# Side-chain swaps in a nanobody designed against a GCN5-related N-acetyltransferase

Target, a GCN5-related N-acetyltransferase from Alteromonadales: MNIVETERLSIREITKEDAQALASVLADPIVMKYSTVGVHSKAQIMNYIGNCQQQYELHGYGHWAIYNSLSGEFVGVCGLNKHDLDAIDVIHINYRLAANQQGKGYAVESTLGLLGFAKNSLKIDVVYALIEPENTSSVNVVNRTGFEFVKSSLFRGFKIDVYHVVL

Starting nanobody (VHH): QWQLVESGGGLVQAGGSLRLSCTASGFDIDDFGGGWYRQTAGNEREWVAWINPNDETYYADSVKGRFTISRDNAKNTVYLQMNSLKPEDTAVYYCAADFTSADDIFGFQYWGQGTPVTVSS

Backbone model:
Amino acid sequence: MNIVETERLSIREITKEDAQALASVLADPIVMKYSTVGVHSKAQIMNYIGNCQQQYELHGYGHWAIYNSLSGEFVGVCGLNKHDLDAIDVIHINYRLAANQQGKGYAVESTLGLLGFAKNSLKIDVVYALIEPENTSSVNVVNRTGFEFVKSSLFRGFKIDVYHVVL
Amino acid sequence: QWQLVESGGGLVQAGGSLRLSCTASGFDIDDFGGGWYRQTAGNEREWVAWINPNDETYYADSVKGRFTISRDNAKNTVYLQMNSLKPEDTAVYYCAADFTSADDIFGFQYWGQGTPVTVSS
Repeated sequence: MNIVETERLSIREITKEDAQALASVLADPIVMKYSTVGVHSKAQIMNYIGNCQQQYELHGYGHWAIYNSLSGEFVGVCGLNKHDLDAIDVIHINYRLAANQQGKGYAVESTLGLLGFAKNSLKIDVVYALIEPENTSSVNVVNRTGFEFVKSSLFRGFKIDVYHVVL
Repeated sequence: QWQLVESGGGLVQAGGSLRLSCTASGFDIDDFGGGWYRQTAGNEREWVAWINPNDETYYADSVKGRFTISRDNAKNTVYLQMNSLKPEDTAVYYCAADFTSADDIFGFQYWGQGTPVTVSS
């Protein structure tokens, strides 16, 4: 099911048919550099798909696949998920693009599309981003999409910077 | 039906020990990071300990050297061994599991119902 259409991107629900495309992100050590879980095995990718589908059922959001609208090429994943951060339930945005899809403005484009969907379809008032300070790529995306720095925090012993945007 | 169920809480004297268990159903814990948080009355929930899928472990400073997190994948269970307990360890202890990366919180967090621990002086 399509969730968001942007100028160049189609964002839609993840299904088992996306497993091979997802490996270009989740099994790539460069793309997963800032992941404490590391790269995903095939079994972990299938579990990730199941988790996404459960989140759609529970919340109406989760992680979604990004495809180029014209070529049909897989671009990456993006989404919303709910976490407890410092005793507050937050809804945060994230993305990971396939290595060959980076540097084309797709992270900014998909983030803006998702913020519109969060506001207008999901009626979400505030969206967060939780970023390791050394992840300059992600810092640049939040700075270009209207997020504001809130605080530094520790998440499971890792230093993160917390950003939010009021929709 | 993805669930986490905590057990092993109760009343213990200061200096004593307890072992908390968190059993997952509906998913395999070896695909997830798992850990523990705690909450005292009138305070924010705080992180206690975490174990990731590759068995790396992390602890809050307040519990280092006293608490040990571990898991048994055959039993689909994460454990928190709590030794040298202090009255300030009194809290409701919550199990949590998370599928993916912690640095940008890529995955989804699941919570148990909590198990109370009381440490008497």

The target site spans a helical face (Q44 to H59), strands (including H63, L80 to D84, N94 to R96, F155 and F158) and loops (including Y34 to V37 and R156). Numbering is sequential along each chain, and residues are the nanobody's unless assigned to the target.

All structures, and each swap's effect on binding, are computed rather than measured. Each step modifies the baseline, the best design so far. The first baseline is the starting nanobody, which has no reliable placement on the target.

## The CDR loops

Step 1 combines F32S in CDR1 with D103W in CDR3, and predicted affinity is essentially unchanged. Neither design is placed with confidence, so contacts offer no explanation. The swaps are not kept.

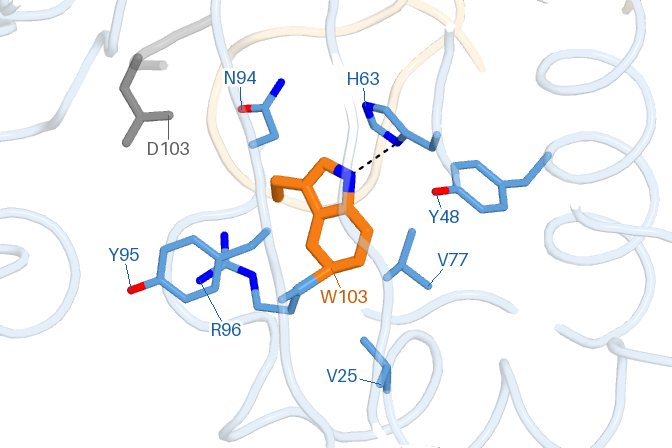
D103W near target Y48, H63 and R96, with the old binder laid onto the new pose (old side chain gray, new orange, target residues blue). These views use one predicted model apiece and draw its polar contacts as dashes; a bond that most other predictions lack is treated as absent in the text.

Step 2 makes F108Q, Q109M and Y110L in CDR3, and computed binding goes down. Two aromatic rings are removed, but without a dependable pose the loss cannot be traced to any contact.

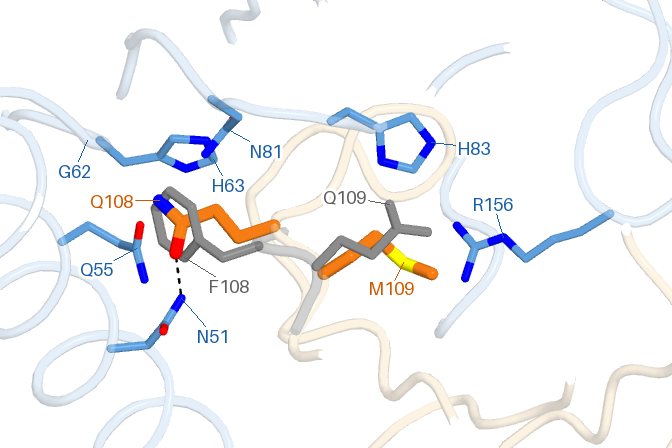
F108Q and Q109M with target Q55, H63, N81 and H83.

Step 3 pairs N52L in CDR2 with F99Y in CDR3. Predicted affinity increases, and this becomes the baseline. A credible pose emerges in which Y99 rests against target Y48 and hydrogen-bonds to the backbone of target Q44, while L52 only grazes target T36. The added hydroxyl plausibly helps anchor CDR3, although neither swap is tested alone.

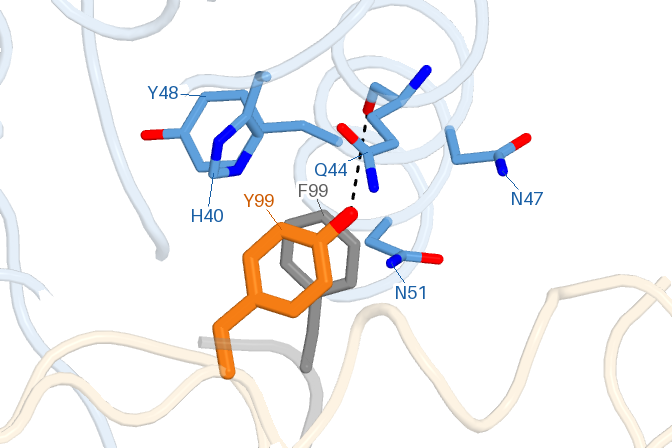
F99Y with target H40, Q44, Y48 and N51.

## CDR3 and its neighbours along the target's strands and loops

Step 4 introduces Y58R in CDR2 and G107M in CDR3. Computed binding holds level, and the baseline stays. R58 lies against target F158, as the tyrosine does. M107 keeps the backbone hydrogen bond to target N81 and adds packing against target Y48 and H63, with no evident net benefit.

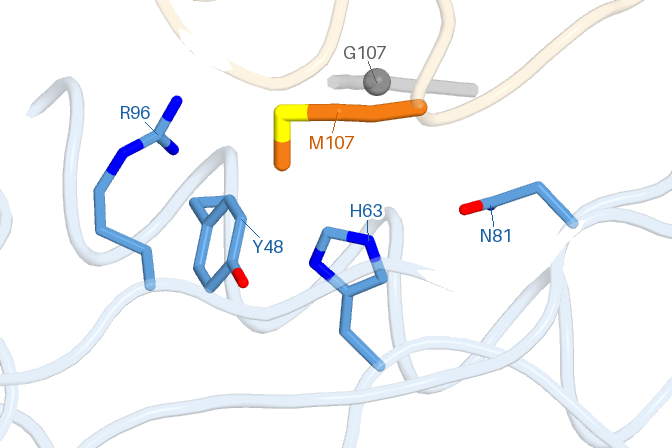
G107M with target Y48, H63 and N81.

Step 5, carrying D31N in CDR1 with D98R and A102G in CDR3, underperforms in silico. In the baseline, D31 contacts target Q44, A102 brushes target T36, and D98 forms a salt bridge with target R156. The variant has no reliable pose. Reversing the charge beside that arginine is a likely contributor.

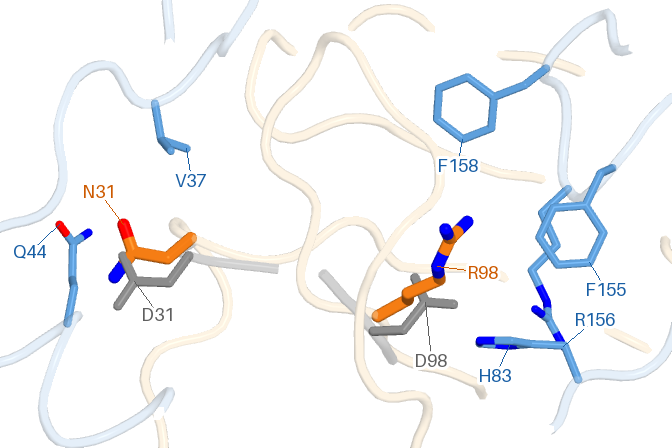
D98R and D31N with target Q44, F155 and R156.

Step 6 makes G107T and F108L, and predicted affinity is lower. The baseline's F108 nestles among target Y48, N51, C52, Q55 and H63, whereas the variant's placement is uncertain. Leucine may fill that space less well, or β-branched threonine may strain the backbone that bonds to target N81.

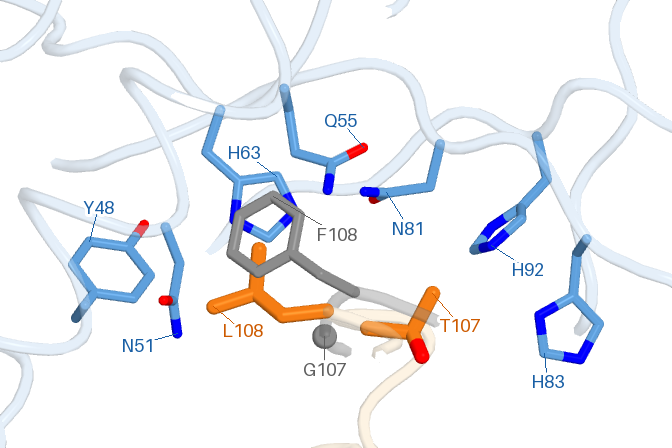
F108L and G107T with target Y48, Q55, H63 and N81.

Step 7 joins W50E in CDR2 to S101Q and Q109T in CDR3, and computed binding goes down sharply. No trustworthy pose remains. Beforehand, W50 lies against target R156, S101 skims target S35, T36 and R96, and Q109 contacts target H83 and D84. An indole is a good partner for arginine, so its loss may matter, as may added bulk at position 101.

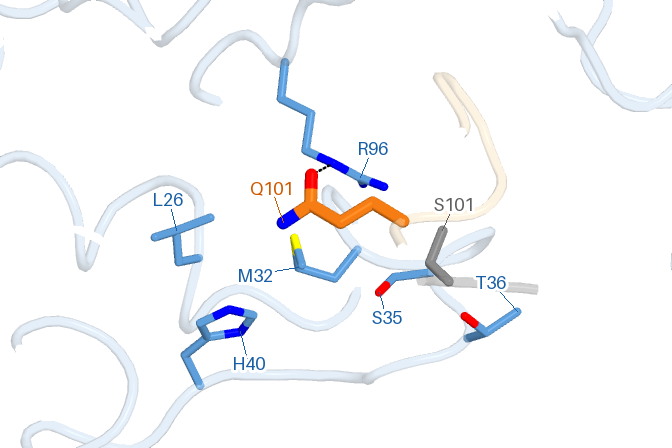
S101Q with target S35, T36 and R96.

Step 8, with F32E and D98F, is predicted to destabilize the complex, and the pose becomes uncertain. F32 has only glancing contact with target N51, while D98 pairs with target R156. Removing the salt bridge is the readier explanation, though the new charge in CDR1 could contribute.

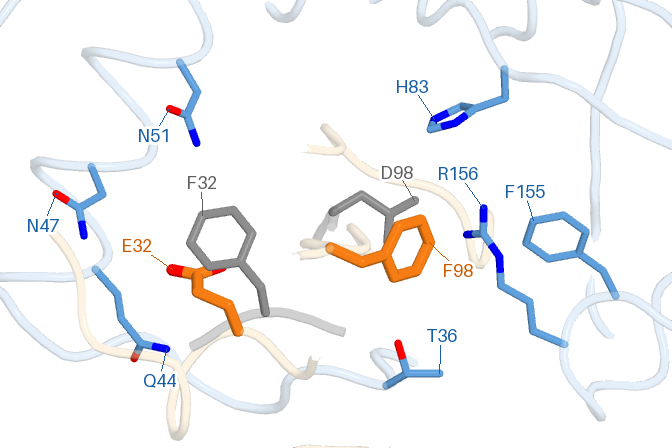
D98F and F32E with target N47, N51 and R156.

Step 9 makes D103S and Q109T; predicted affinity is about the same, and neither is retained. S103 removes a negative charge near target E132, packs against that residue and target F158, and hydrogen-bonds to the backbone of target Y34. T109 trades a hydrogen bond to the target D84 backbone for one to target H83. These contacts do not explain why relieving an apparent repulsion brings no gain.

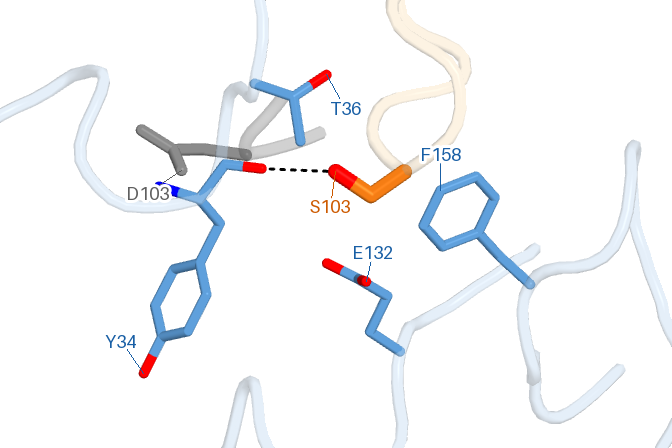
D103S with target Y34, E132 and F158, the old binder superimposed on the new pose.

Step 10 introduces Y99L and F106I in CDR3, and predicted affinity decreases. The variant cannot be placed reliably. Leucine lacks the hydroxyl that Y99 can offer the target Q44 backbone, and isoleucine may fit poorly where F106 meets target L26, Y48, H63 and V77.

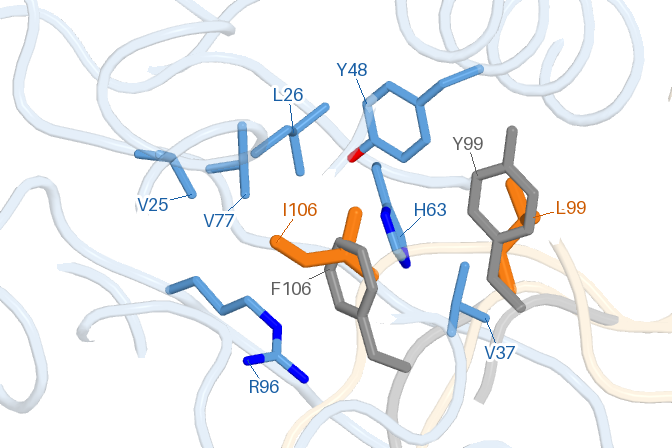
F106I and Y99L with target L26, Y48, H63 and V77.

With D98T and G107L in step 11, computed binding goes down and the pose is again unresolved. Threonine cannot reproduce the salt bridge to target R156. Since position 107 accepts methionine in step 4, suspicion falls more on the lost aspartate, though branched leucine may behave differently.

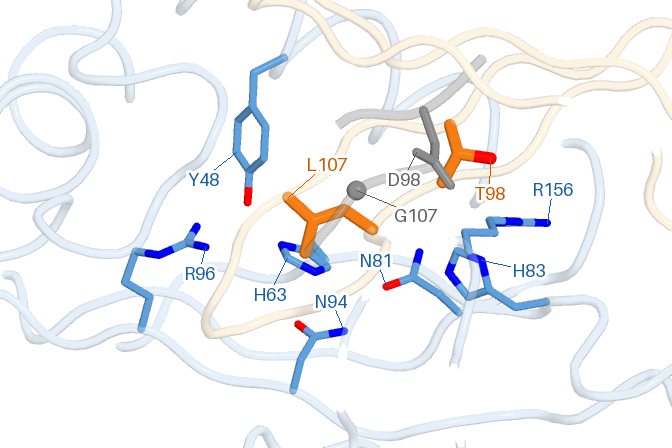
G107L and D98T with target H63, N81 and R156.

## CDR3 around target N81 and K82

Step 12 combines S101G, F108S and Q109T. Predicted affinity is much higher, and all three enter the baseline. S108 gives up the ring's packing around target Y48 and H63, instead hydrogen-bonding to target Q55 and the target K82 backbone and touching target H59. T109 pairs backbone to backbone with target K82, while G101 lightly contacts target T36. Elsewhere, W2, F32 and Y37 gain packing against target G50, N51 and D84, respectively.

Smaller residues may let CDR3 settle along the strand and satisfy its polar groups. Q109T brings no gain in its earlier combinations, so it is unlikely to account for this alone.

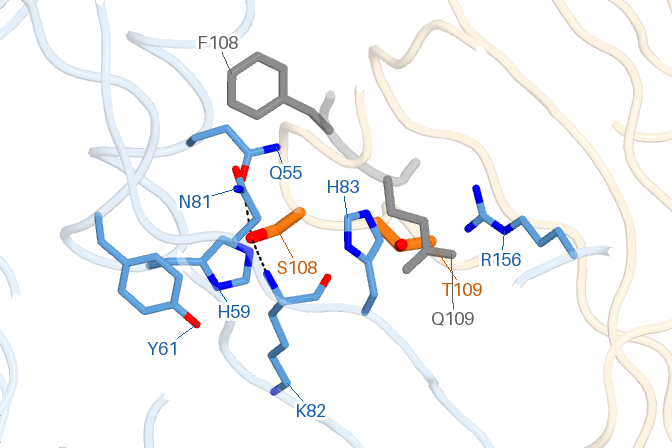
F108S and Q109T with target Q55, H59, K82 and H83.

Step 13, with Y58N and F106S, outperforms the baseline in silico and replaces it. N58 exchanges packing against target F158 for a hydrogen bond to the target R156 backbone. S106 loses the ring's contacts with target H63 and R96 but takes over from G107 the backbone hydrogen bond to target N81. I105 moves from target H83 and N94 onto target H63. The loop may fit better in this arrangement, but the two swaps' contributions cannot be separated.

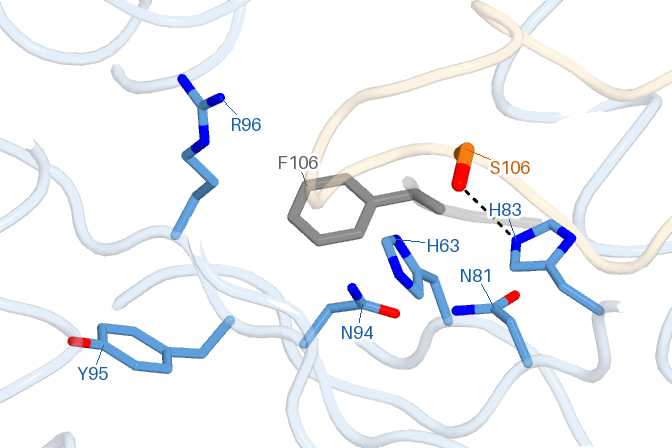
F106S with target H63, N81 and R96.

Step 14 makes D104P and S108N, and predicted affinity decreases steeply. Proline has neither a charge nor a backbone NH, and position 104 loses its salt bridge to target R96 and its backbone hydrogen bond to target N94. N108 still bonds to target Q55 and K82, but the backbone links from S106 and T109 to the strand disappear. Proline seems the likelier source of disruption.

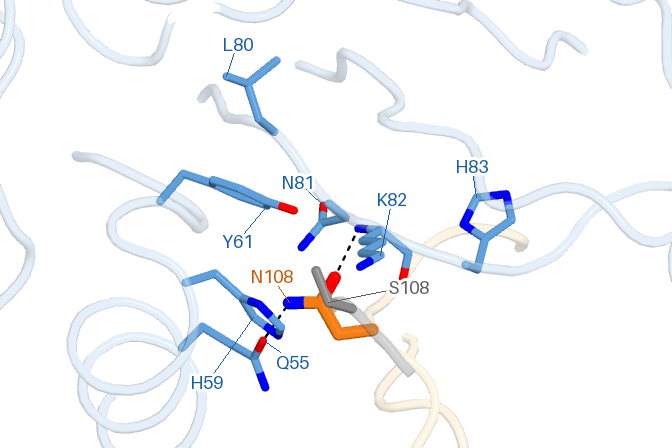
S108N with target Q55, H59, N81 and K82.

## The helical face and flanking contacts

Step 15, with Y99M and Y110S, is predicted to destabilize the complex greatly. Y99 hydrogen-bonds to target H40 and Q44 and covers target N47, Y48 and N51; Y110 bonds to target N51 and Q55 and lies against target Q54 and L58. In the shifted pose, M99 scarcely reaches the helix and S110 makes no lasting contact. Tyrosine's combination of ring and hydroxyl appears suited to this amide-rich surface.

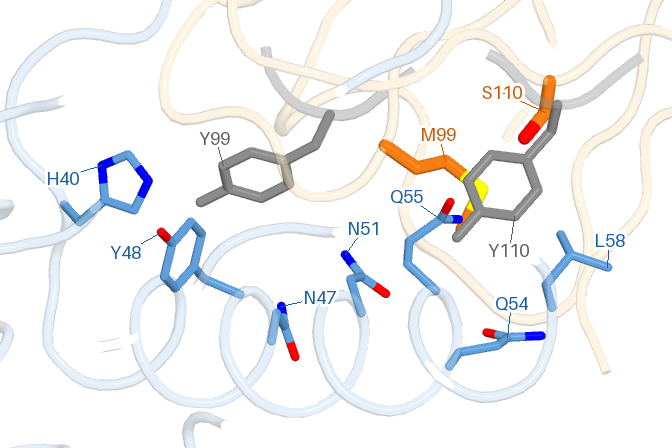
Y99M and Y110S with target H40, Y48, N51 and Q55.

Step 16 introduces N58D, A102Y and S106R, and computed binding goes down markedly, leaving no dependable pose. In the baseline, these positions meet the target's R156 backbone, F158 and N81, respectively. Tyrosine and arginine may crowd the rearranged CDR3, and aspartate lacks asparagine's side-chain hydrogen-bond donor.

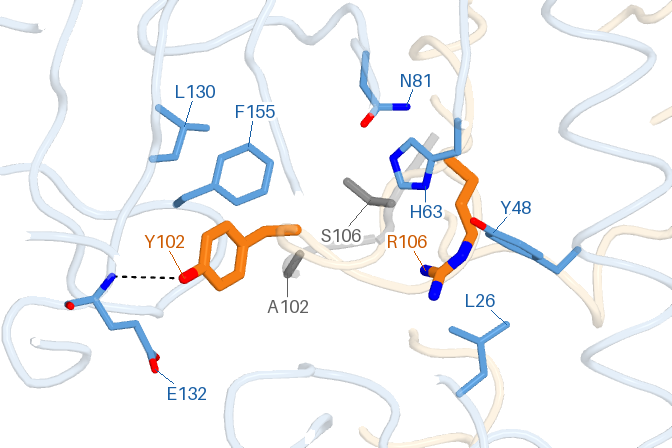
A102Y and S106R with target H63, N81, E132 and F155.

Step 17 makes L52G and T109S, and predicted affinity is far lower. The variant's position is uncertain. Glycine removes the side chain that now packs against target T36 and F158. Serine could in principle preserve T109's hydrogen bonds to target K82 and R156, so the missing leucine is the more plausible cause.

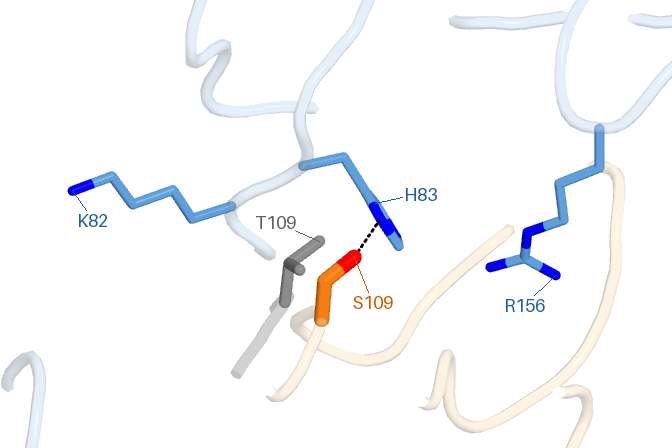
T109S with target K82, H83 and R156.

Step 18, with D31M and F32Q in CDR1, underperforms in silico by a wide margin. M31 touches target Q44 and N47 but loses aspartate's hydrogen bonds to them, and Q32 retains little of the packing against target N51. The pose shifts, and Y99 loses target H40 and Y48, suggesting that CDR1 helps position this tyrosine.

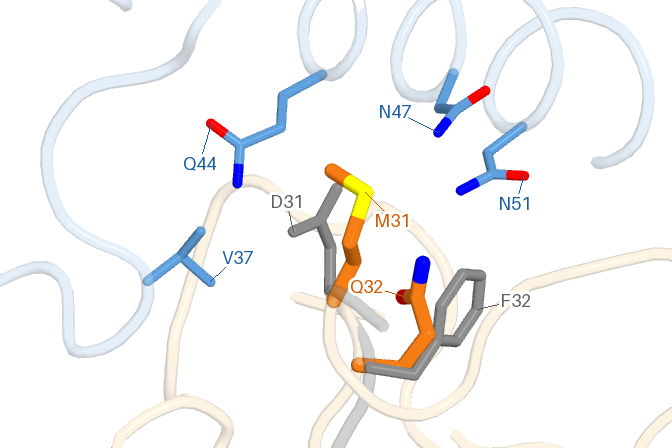
D31M and F32Q with target Q44, N47 and N51.

## The whole interface

The best design comes from step 13 and carries N52L, Y58N, F99Y, S101G, F106S, F108S and Q109T. Its predicted affinity is far higher than the starting nanobody's, and its interface is modelled with confidence.

Final nanobody: QWQLVESGGGLVQAGGSLRLSCTASGFDIDDFGGGWYRQTAGNEREWVAWILPNDETNYADSVKGRFTISRDNAKNTVYLQMNSLKPEDTAVYYCAADYTGADDISGSTYWGQGTPVTVSS

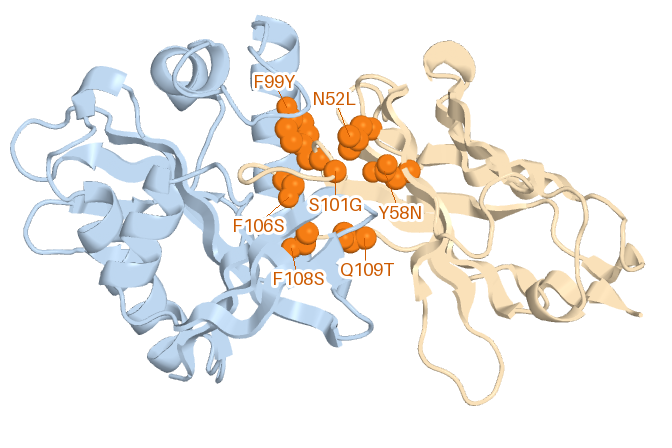
The final complex, with the target pale blue, the nanobody pale orange and side chains that differ from the start as orange spheres.

Because swaps are always made in groups, preferences at single positions remain inferences. The predictions favor a CDR3 with small residues at 101, 102 and 106 to 109, the latter stretch hydrogen-bonding along target N81 to H83. They also favor aspartates at 98 and 104, opposite target R156 and R96. The helical face is best matched by tyrosines at 99 and 110, supported by a hydrogen-bond acceptor at 31 and a ring at 32. In CDR2, aromatic W50, hydrophobic L52 and neutral, polar N58 cover the region around target R156 and F158.

The same predictions argue against removing the salt bridges or those tyrosines, placing proline at 104, and enlarging 101 or 102. More hydrophobic contact is not automatically better: at 106 and 108, the best design has hydrogen-bonded serines in place of well-packed phenylalanines.